# An antibody against a carrier domain of linear gramicidin synthase

A phenylalanine on a helix, flanked by antibody heavy-chain loops, marks the site studied here. It belongs to the target, the carrier domain of linear gramicidin synthase subunit C from Brevibacillus parabrevis. Nothing below comes from measurement; all structures and effects are predictions.

Target sequence: EPRNQAEELIASIWSQVLGVEKVGIHDNFFELGGHSLLATRVISRLREVFGVEQSVRSIFEHPTIDAWSEQTAALQ

Starting antibody Fv: VH: QVQLVQSGAEVKKPGSSVKVSCKASGGTFSNAEISWVRQAPGQGLEYLGWIVTLNGGTKYNEKFKGRVTITADKSTSTAYMELSSLRSEDTAVYYCARDLDIYDDDEFLNYWGQGTMVTVSS VL: DVVMTQSPLSLPVTLGQPASISCRSSQSLYMDLGDDLLYWFQQRPGQSPRRLIYKASNRDSGVPDRFSGSGSGTDFTLKISRVEAEDVGVYYCMQALHQPLTFGQGTKLEIK

This is the structural model for those sequences.
């Protein structure tokens, strides 16, 4: 259910890191099987792709793609 | 110093439920990954699932689908694991385990409770 | 589920001699950025598991330097350079990359 190109790319990154086939923008990273170790990998990939300065904390505080995207856009 | 103190041993009948508590002290509870692992007598370790206390996110081992529920109460710094529809093969010691802080991934499963023996017998 | 296979399952060792435990994963445990999500735990008789090694080769604080971990991908090894009486117990490897998290069968270390 990604709503735009950025959300599609974020969902693709989560899918690759978590090894899950489909990621919706309202799915909780941790309920998809993500834990702190995988969150670090996701943030590294997101930094490479989007150039964002976000820490692992951001995924814990905003564990869905839609919430994470909105918070990150607000900070840019 | 992180400590995890679990509730006492339980004897249960098949078909009933058990709820094991795990009280944390010495670390931040609001930013933790709390996992549950069990060990049947004379057997190895089996992962049940986890909860991230900050956001309430849970993930369960599909082997236990529908029977396991993991919750956390920040006000008491206590995590809970409830296993329903108990069978004799659920007889095991149940452990909680956690990190120190979710932002330090080098602490994954580094702190363990003392274990809670759950015996399921008729 | 990812299968973690330990060898040997029973390991009698003479005090002061080395011990080596193998752990093989049915899938790679390597993350792109250089970490293998493979963990070693020790469970002494009657006690809770204790983490010894994280991310394949990093020894936890308070763990004697006679313990070391090595390997990558699918093949990992825990070594004890000189076994002491306090090392008696069961050793488990565990993978943390794939859901569900899975443990090896355990290796029981005994003094012969």
């Amino acid at each position: 259910e990604p709503r735009n190109q950025a959300e599609e790319l974020i969902a693709s990154i989560w899918s690759q890191v978590l090894g899950v086939e489909k990621v919706g923008i309202h799915d909780n990273f941790f309920e998809l099987g993500g834990h702190s170790l995988l969150a670090t990998r996701v943030i590294s990939r997101l930094r490479e792709v989007f150039g964002v300065e976000q820490s692992v904390r951001s995924i814990f505080e905003h564990p869905t793609i839609d919430a994470w995207s909105e918070q990150t856009a607000a900070l840019q | 110093q992180v400590q995890l103190v679990q509730s006492g041993a339980e004897v249960k009948k098949p078909g009933s439920s058990v709820k094991v508590s795990c009280k944390a002290s010495g670390g931040t509870f609001s930013n933790a990954e709390i996992s549950w692992v069990r060990q049947a007598p004379g057997q190895g370790l089996e992962y049940l699932g986890w909860i991230v206390t900050l956001n309430g996110g849970t993930k369960y081992n599909e082997k236990f689908k529908g029977r396991v529920t993991i919750t956390a109460d920040k006000s008491t710094s206590t995590a809970y694991m409830e296993l329903s529809s108990l069978r004799s093969e659920d007889t095991a010691v149940y452990y909680c385990a956690r990190d120190l802080d979710i932002y330090d991934d080098d602490e994954f499963l580094n702190y363990w409770g003392q274990g809670t023996m759950v015996t399921v017998s008729s | 589920d990812v299968v973690m296979t330990q060898s040997p399952l029973s390991l009698p060792v003479t005090l002061g001699q080395p011990a080596s435990i193998s752990c093989r994963s049915s899938q790679s445990l390597y993350m792109d950025l250089g970490d293998d999500l493979l963990y070693w735990f020790q469970q002494r008789p009657g006690q809770s598991p204790r983490r010894l090694i994280y991310k394949a080769s990093n020894r936890d604080s308070g763990v004697p330097d006679r313990f070391s971990g090595s390997g990558s991908g699918t093949d990992f090894t825990l070594k004890i350079s000189r076994v002491e009486a306090e090392d008696v117990g069961v050793y488990y490897c565990m993978q943390a990359l794939h859901q569900p998290l899975t443990f090896g069968q355990g290796t029981k270390l005994e003094i012969k």

The prefixes H: and L: mark the antibody's heavy and light chains, and target residues have no prefix. Numbering is sequential along each chain. In the starting model, CDR-H2 and CDR-H3 meet at Phe60, both chains approach the stretch from Gly33 to Leu37, and CDR-L1 faces Arg41 and Arg45. Each mutant is compared with the parent sequence, the best design up to that point, and its changes are kept only where stated.

## CDR-H3 and the stretch from His35 to Thr40

H:Asp105Ser + L:Leu97Ile is predicted to be neutral. Serine lies against Ser36 and Leu37 as aspartate does, but loses the hydrogen bond to Thr40. Either side chain at L:97 only grazes Leu38. Neither the charge nor the hydrogen bond of H:Asp105 appears essential.

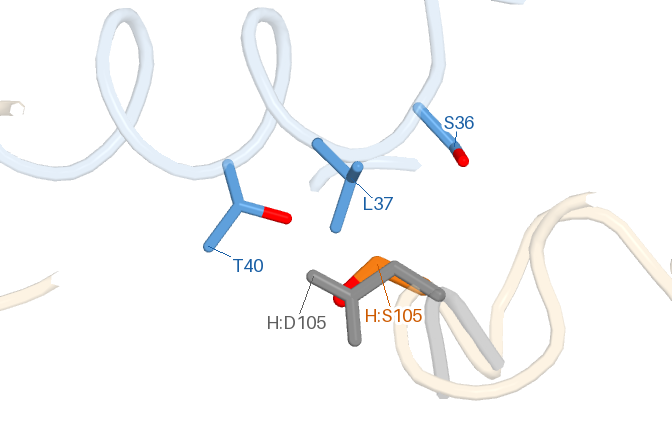
H:Asp105Ser beside Ser36, Leu37 and Thr40, with the old side chain gray, the new one orange and target residues blue. The close-ups each come from a single predicted structure, whose polar contacts are dashed; a bond that most other predictions lack is treated as absent in the text.

H:Phe108Tyr + H:Asn110Pro ranks worse. In the parent, H:Phe108 rests on His35 and Leu37, while H:Asn110 makes no lasting contact. The mutant cannot be placed reliably, so the cause is uncertain: the added hydroxyl may fit poorly, or proline may distort the base of the loop.

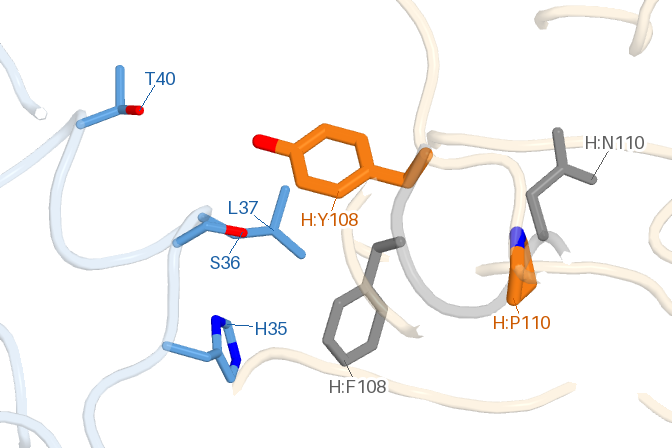
H:Phe108Tyr + H:Asn110Pro overlaid on the parent's pose, near His35, Ser36, Leu37 and Thr40.

## The Phe60 patch and the arginine edge

With H:Leu54Ile + H:Ile102Tyr, predicted affinity increases, and both changes enter the parent sequence. H:Ile54 in CDR-H2 stays on Phe60 but gives up leucine's contact with Glu61. H:Tyr102 in CDR-H3 also stays on Phe60, which H:Glu33 now reaches too. A branched side chain and an aromatic ring may enclose the phenylalanine more snugly, though their contributions cannot be separated.

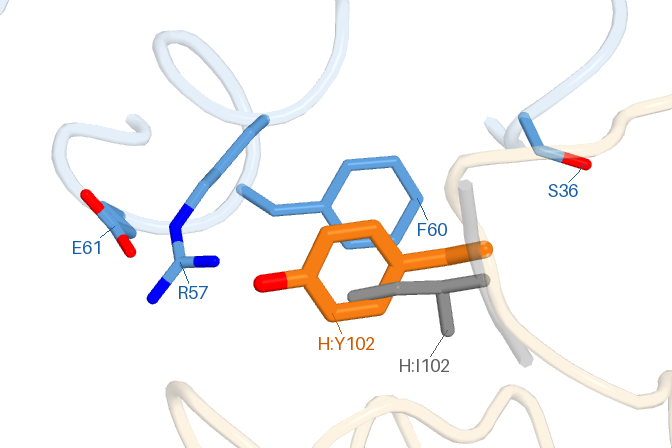
H:Ile102Tyr with Ser36, Arg57, Phe60 and Glu61.

H:Ile54Phe is predicted to diminish binding. The new ring keeps the contact with Phe60 and extends to Glu61. Pairing aromatic rings brings no advantage here, perhaps because the larger hydrophobic group crowds a carboxylate that prefers water.

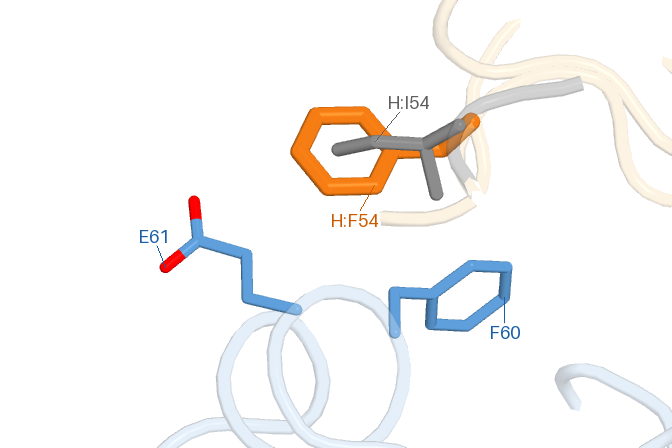
H:Ile54Phe next to Phe60 and Glu61.

H:Val52Ala + L:Asp32Gln is predicted to be strongly deleterious. In the parent, H:Val52 spans the rings of Phe30 and Phe60, and L:Asp32 forms salt bridges with Arg41 and Arg45. The mutant has no dependable binding geometry. Alanine offers less nonpolar surface and glutamine has no charge, so either change could be responsible.

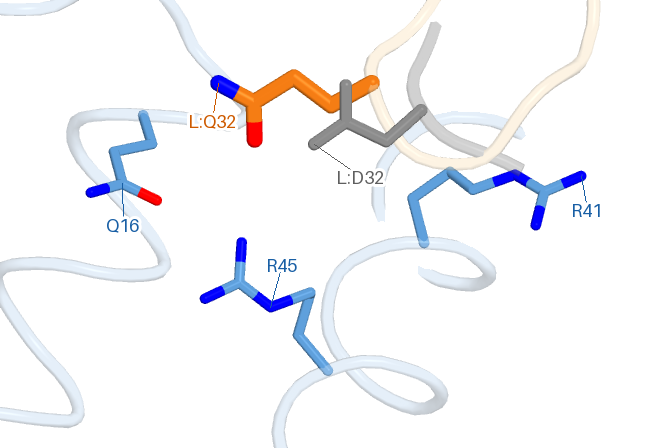
L:Asp32Gln with Gln16, Arg41 and Arg45.

## The tip of CDR-H3

H:Tyr102Ile + H:Asp105Pro leaves predicted affinity about the same. Isoleucine still meets Phe60, and proline lies on Ser36 and Leu37 without the hydrogen bond to Thr40. Nearby, H:Tyr103 gains contact with Phe60 as H:Glu33 loses it, H:Phe108 leaves His35, and L:Met31 leaves Leu38. The tie could conceal opposing effects.

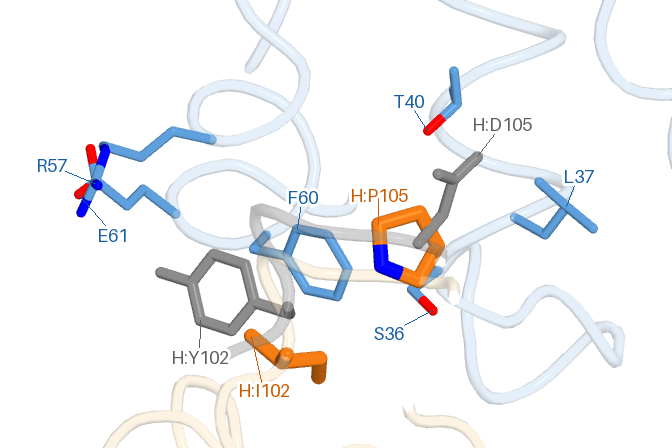
H:Tyr102Ile + H:Asp105Pro among Ser36, Leu37, Thr40, Arg57 and Phe60.

H:Tyr103Met + H:Asp105Pro is predicted to boost binding greatly, and the mutant becomes the parent sequence. Methionine gives up tyrosine's hydrogen bond to Arg57 but lies along both Arg57 and Val56. Proline keeps Ser36 and Leu37 and replaces the hydrogen bond to Thr40 with close packing, while H:Glu33 loses His35. A flexible nonpolar side chain and a stiffer, less charged loop plausibly suit this surface, but the gain belongs to the pair.

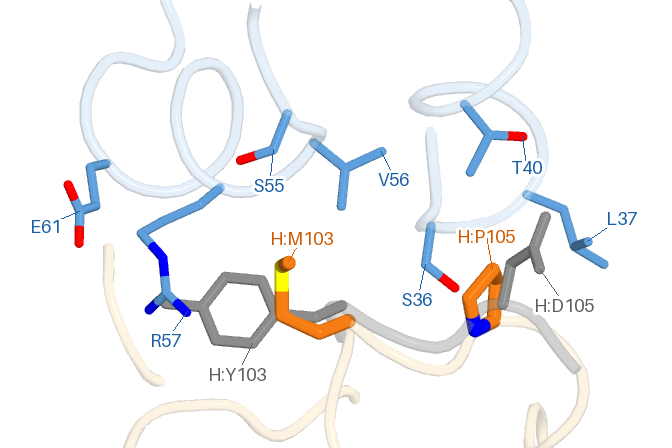
H:Tyr103Met + H:Asp105Pro with Ser36, Leu37, Thr40, Val56 and Arg57.

## Around Phe30 and Gly33

L:Gln99Thr ranks level with the parent. Glutamine in CDR-L3 lies against Gly33, which the shorter threonine hardly reaches, and L:Leu33 loses contact with Arg41. These contacts seem to contribute little in this setting.

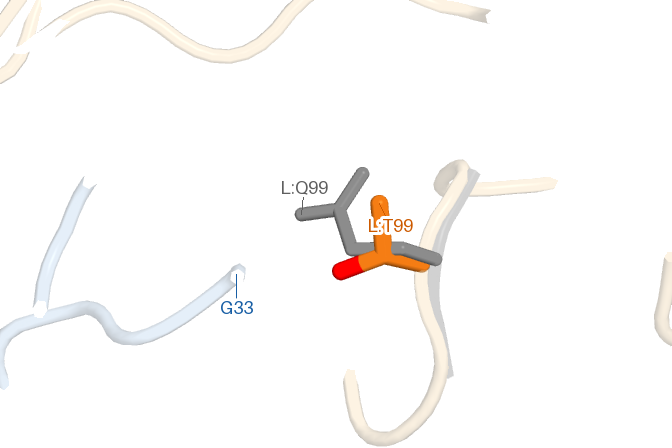
L:Gln99Thr opposite Gly33.

With H:Val52Gly, predicted affinity decreases sharply. Glycine removes the side chain that bridges Phe30 and Phe60, and the modelled complex becomes unreliable. Since this change comes alone, it points directly to the valine, which probably fills the space between the rings and may also steady CDR-H2.

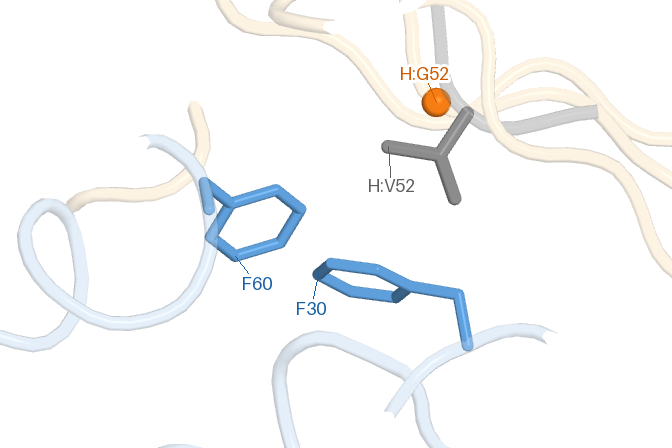
H:Val52Gly beside Phe30 and Phe60.

H:Thr58Asn + L:Tyr39Met is predicted to be deleterious. Before and after, H:58 only skims Phe30 and Glu31, and L:39 only skims Leu37. The neighboring H:Lys59 loses contact with Gly33, but otherwise the contacts offer little explanation.

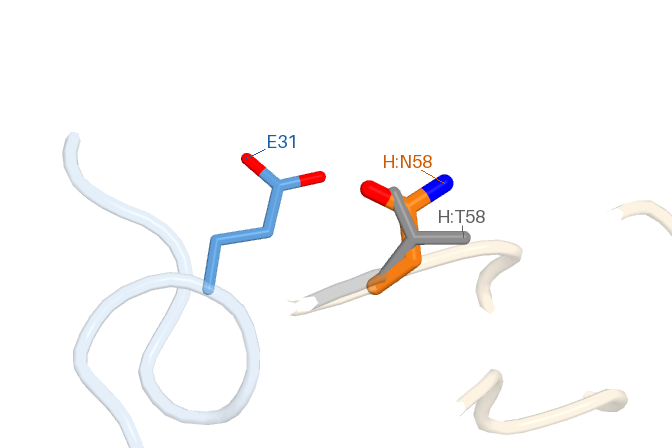
H:Thr58Asn near Glu31.

## The heavy chain between His35 and Arg57

H:Tyr102Asn + H:Phe108His ranks far worse. Asparagine keeps Phe60 but loses the tyrosine's contact with Arg57, and histidine does not hold phenylalanine's place on His35. H:Glu33 gains contact with His35 but loses a hydrogen bond to Ser36, while H:Pro105 leaves Ser36 and Thr40. Replacing both large rings with smaller, more polar groups seems to loosen much of the loop.

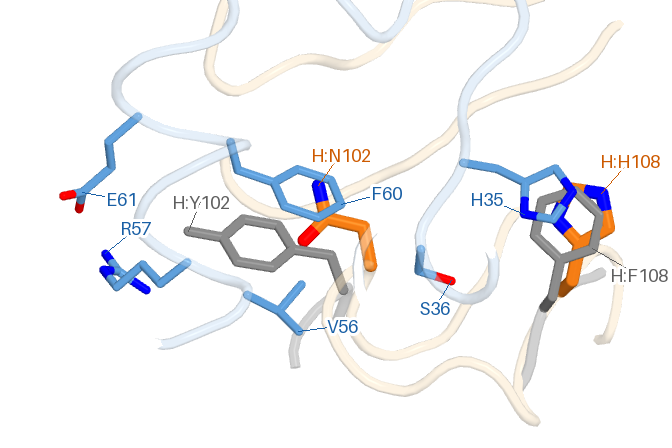
H:Tyr102Asn + H:Phe108His with His35, Ser36, Arg57 and Phe60.

H:Ile54Leu + H:Tyr102Ile is predicted to diminish binding greatly. Both restored starting residues touch Phe60, but leucine again extends to Glu61 and isoleucine misses Arg57. H:Pro105 loses Thr40, and L:Lys55 gains Leu37. This reversal supports the pairing of H:Ile54 with H:Tyr102 in the altered loop, without showing which matters more.

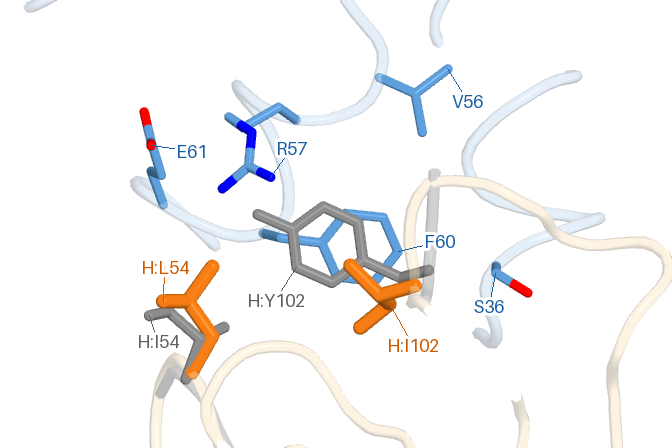
H:Ile54Leu + H:Tyr102Ile around Val56, Arg57, Phe60 and Glu61.

For H:Tyr102Phe + H:Met103Pro, predicted affinity decreases steeply. The contacts rearrange: H:Phe102 keeps Arg57 but leaves Phe60, and H:Pro103 meets Phe60 instead of Val56 and Arg57. H:Pro105 loses Thr40, while H:Ile54 reaches Glu61, H:Asn55 hydrogen-bonds to Asn28 and L:Lys55 touches Leu37. The added proline may reshape the loop, although the missing hydroxyl could also matter.

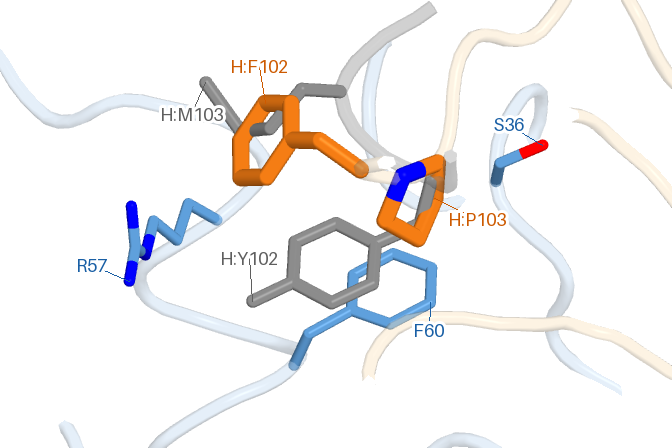
H:Tyr102Phe + H:Met103Pro near Ser36, Arg57 and Phe60, with the parent overlaid on the mutant's pose.

## CDR-L3 at His35

L:Ala96Gln ranks worse. The backbone hydrogen bond to His35 persists, and the new side chain also presses against that histidine. However, H:Phe108 loses His35 and H:Trp50 loses its hydrogen bond to the Phe30 backbone, even as L:Asp35 gains a salt bridge to Arg41. The polar amide may win its contact at the expense of more useful ones.

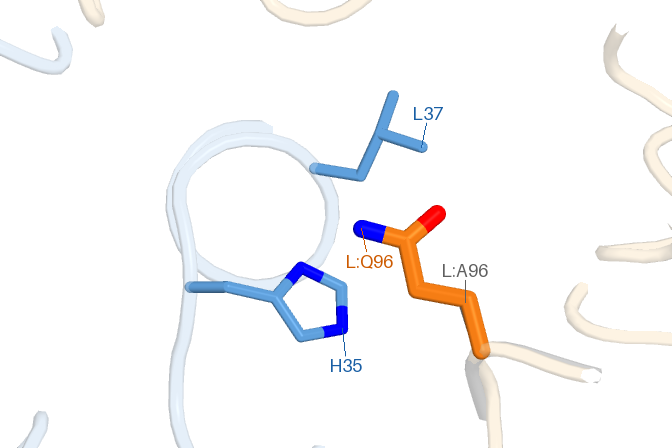
L:Ala96Gln beside His35 and Leu37.

L:Ala96Leu is predicted to be beneficial and joins the parent sequence. The backbone hydrogen bond to His35 remains and no new contact appears, so the contacts do not explain the gain. Given the result with the similarly sized glutamine, one inference is that nonpolar bulk here supports the surrounding antibody loops.

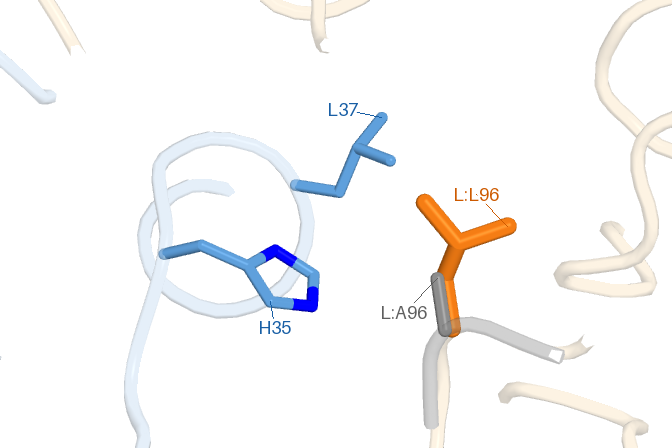
L:Ala96Leu beside His35 and Leu37.

## The flanks of Phe60, and CDR-L1

H:Asn55Phe + H:Phe108His is predicted to be severely deleterious. In the parent, H:Asn55 sits against Phe30 and Pro63 and hydrogen-bonds to the Phe60 backbone, while H:Phe108 rests on His35. No trustworthy arrangement emerges for the mutant. A phenylalanine side chain cannot supply that hydrogen bond, but the histidine may equally be at fault.

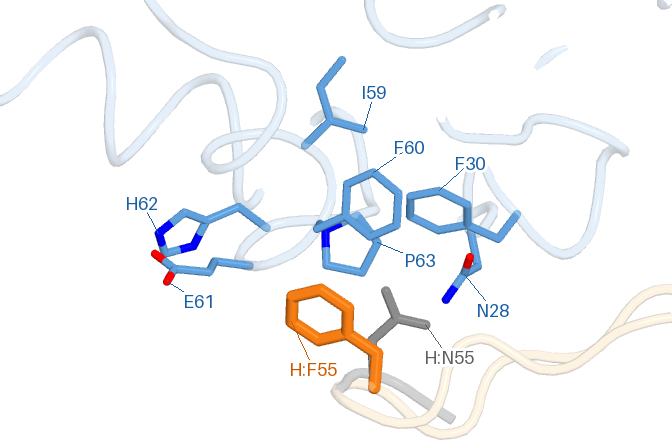
H:Asn55Phe overlaid on the parent's pose, among Asn28, Phe30, Phe60 and Pro63.

With H:Val52Ile + H:Met103Tyr, predicted affinity decreases. Isoleucine still spans Phe30 and Phe60, and tyrosine, like methionine, lies on Arg57. L:Tyr39 gains Leu37, while L:Asp32 loses its close packing against Arg41. As the changed residues keep their partners, the cause is unclear; extra bulk at either position may spoil the fit.

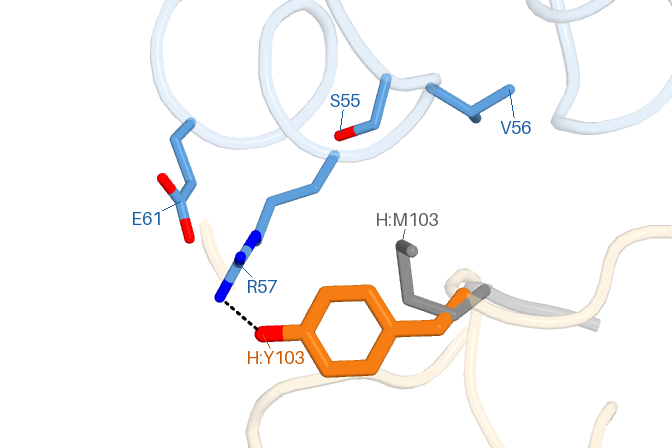
H:Met103Tyr with Ser55, Val56, Arg57 and Glu61.

H:Tyr102Ile + L:Leu33Gly ranks worse. Here isoleucine retains both Arg57 and Phe60. L:Leu33 covers Arg41 and Ser44 in the parent, whereas glycine only brushes Arg41. Packing is also lost between L:Asp32 and Arg41, and between L:Leu37 and the target's Leu37. The lost contacts suggest a loosened CDR-L1, but the heavy-chain change may share the cost.

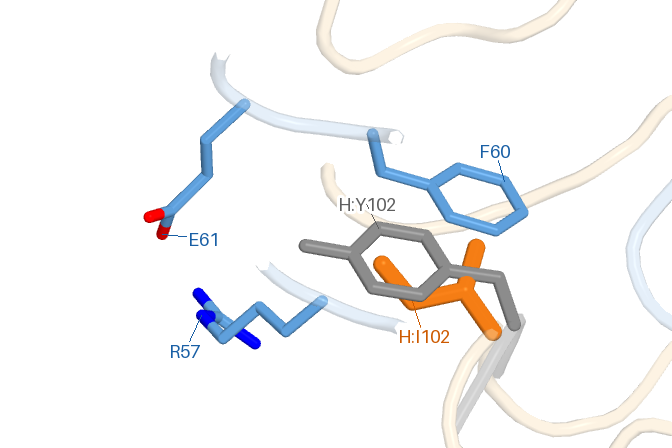
H:Tyr102Ile against Arg57, Phe60 and Glu61.

## The whole interface

The best design carries H:Leu54Ile + H:Ile102Tyr + H:Tyr103Met + H:Asp105Pro + L:Ala96Leu. It ranks far better than the starting antibody, and its interface is predicted with confidence.

Final sequence: VH: QVQLVQSGAEVKKPGSSVKVSCKASGGTFSNAEISWVRQAPGQGLEYLGWIVTINGGTKYNEKFKGRVTITADKSTSTAYMELSSLRSEDTAVYYCARDLDYMDPDEFLNYWGQGTMVTVSS VL: DVVMTQSPLSLPVTLGQPASISCRSSQSLYMDLGDDLLYWFQQRPGQSPRRLIYKASNRDSGVPDRFSGSGSGTDFTLKISRVEAEDVGVYYCMQLLHQPLTFGQGTKLEIK

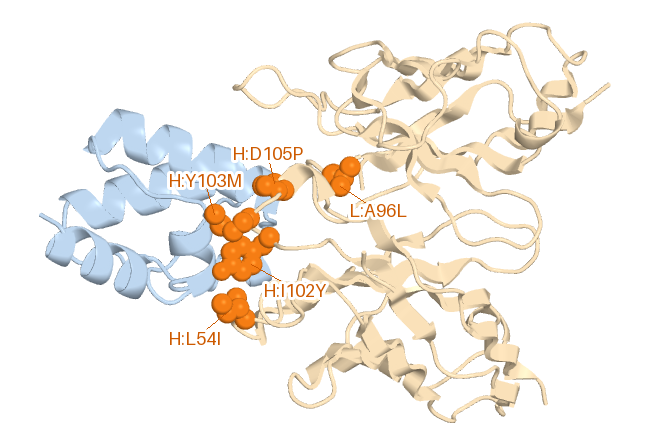
The final complex, with the target pale blue, the antibody pale orange and side chains that differ from the start as orange spheres.

The predictions favor a close, mostly nonpolar enclosure of Phe60 and its neighbors: valine at H:52 between Phe30 and Phe60, and isoleucine at H:54 paired with tyrosine at H:102. They also favor flexible methionine at H:103 along Arg57 together with proline at H:105 over Ser36 and Leu37. Near His35 they prefer leucine at L:96, and every mutant replacing H:Phe108 ranks worse, though always with another change present.

Polar contacts frame this packing in the final model. H:Glu33 hydrogen-bonds to Ser36, H:Trp50 and H:Asn55 to the backbones of Phe30 and Phe60 respectively, and L:Asp32 pairs with Arg41 beside the nonpolar L:Leu33. None of these residues is tested alone.

The clearest things to avoid are glycine at H:52, phenylalanine at H:54 and glutamine at L:96. Paired changes also argue against small polar replacements for the rings at H:102 and H:108, and against proline at H:103 or H:110. On this surface, the predictions favor side chains that fit without displacing their neighbors over those that simply reach more of the target.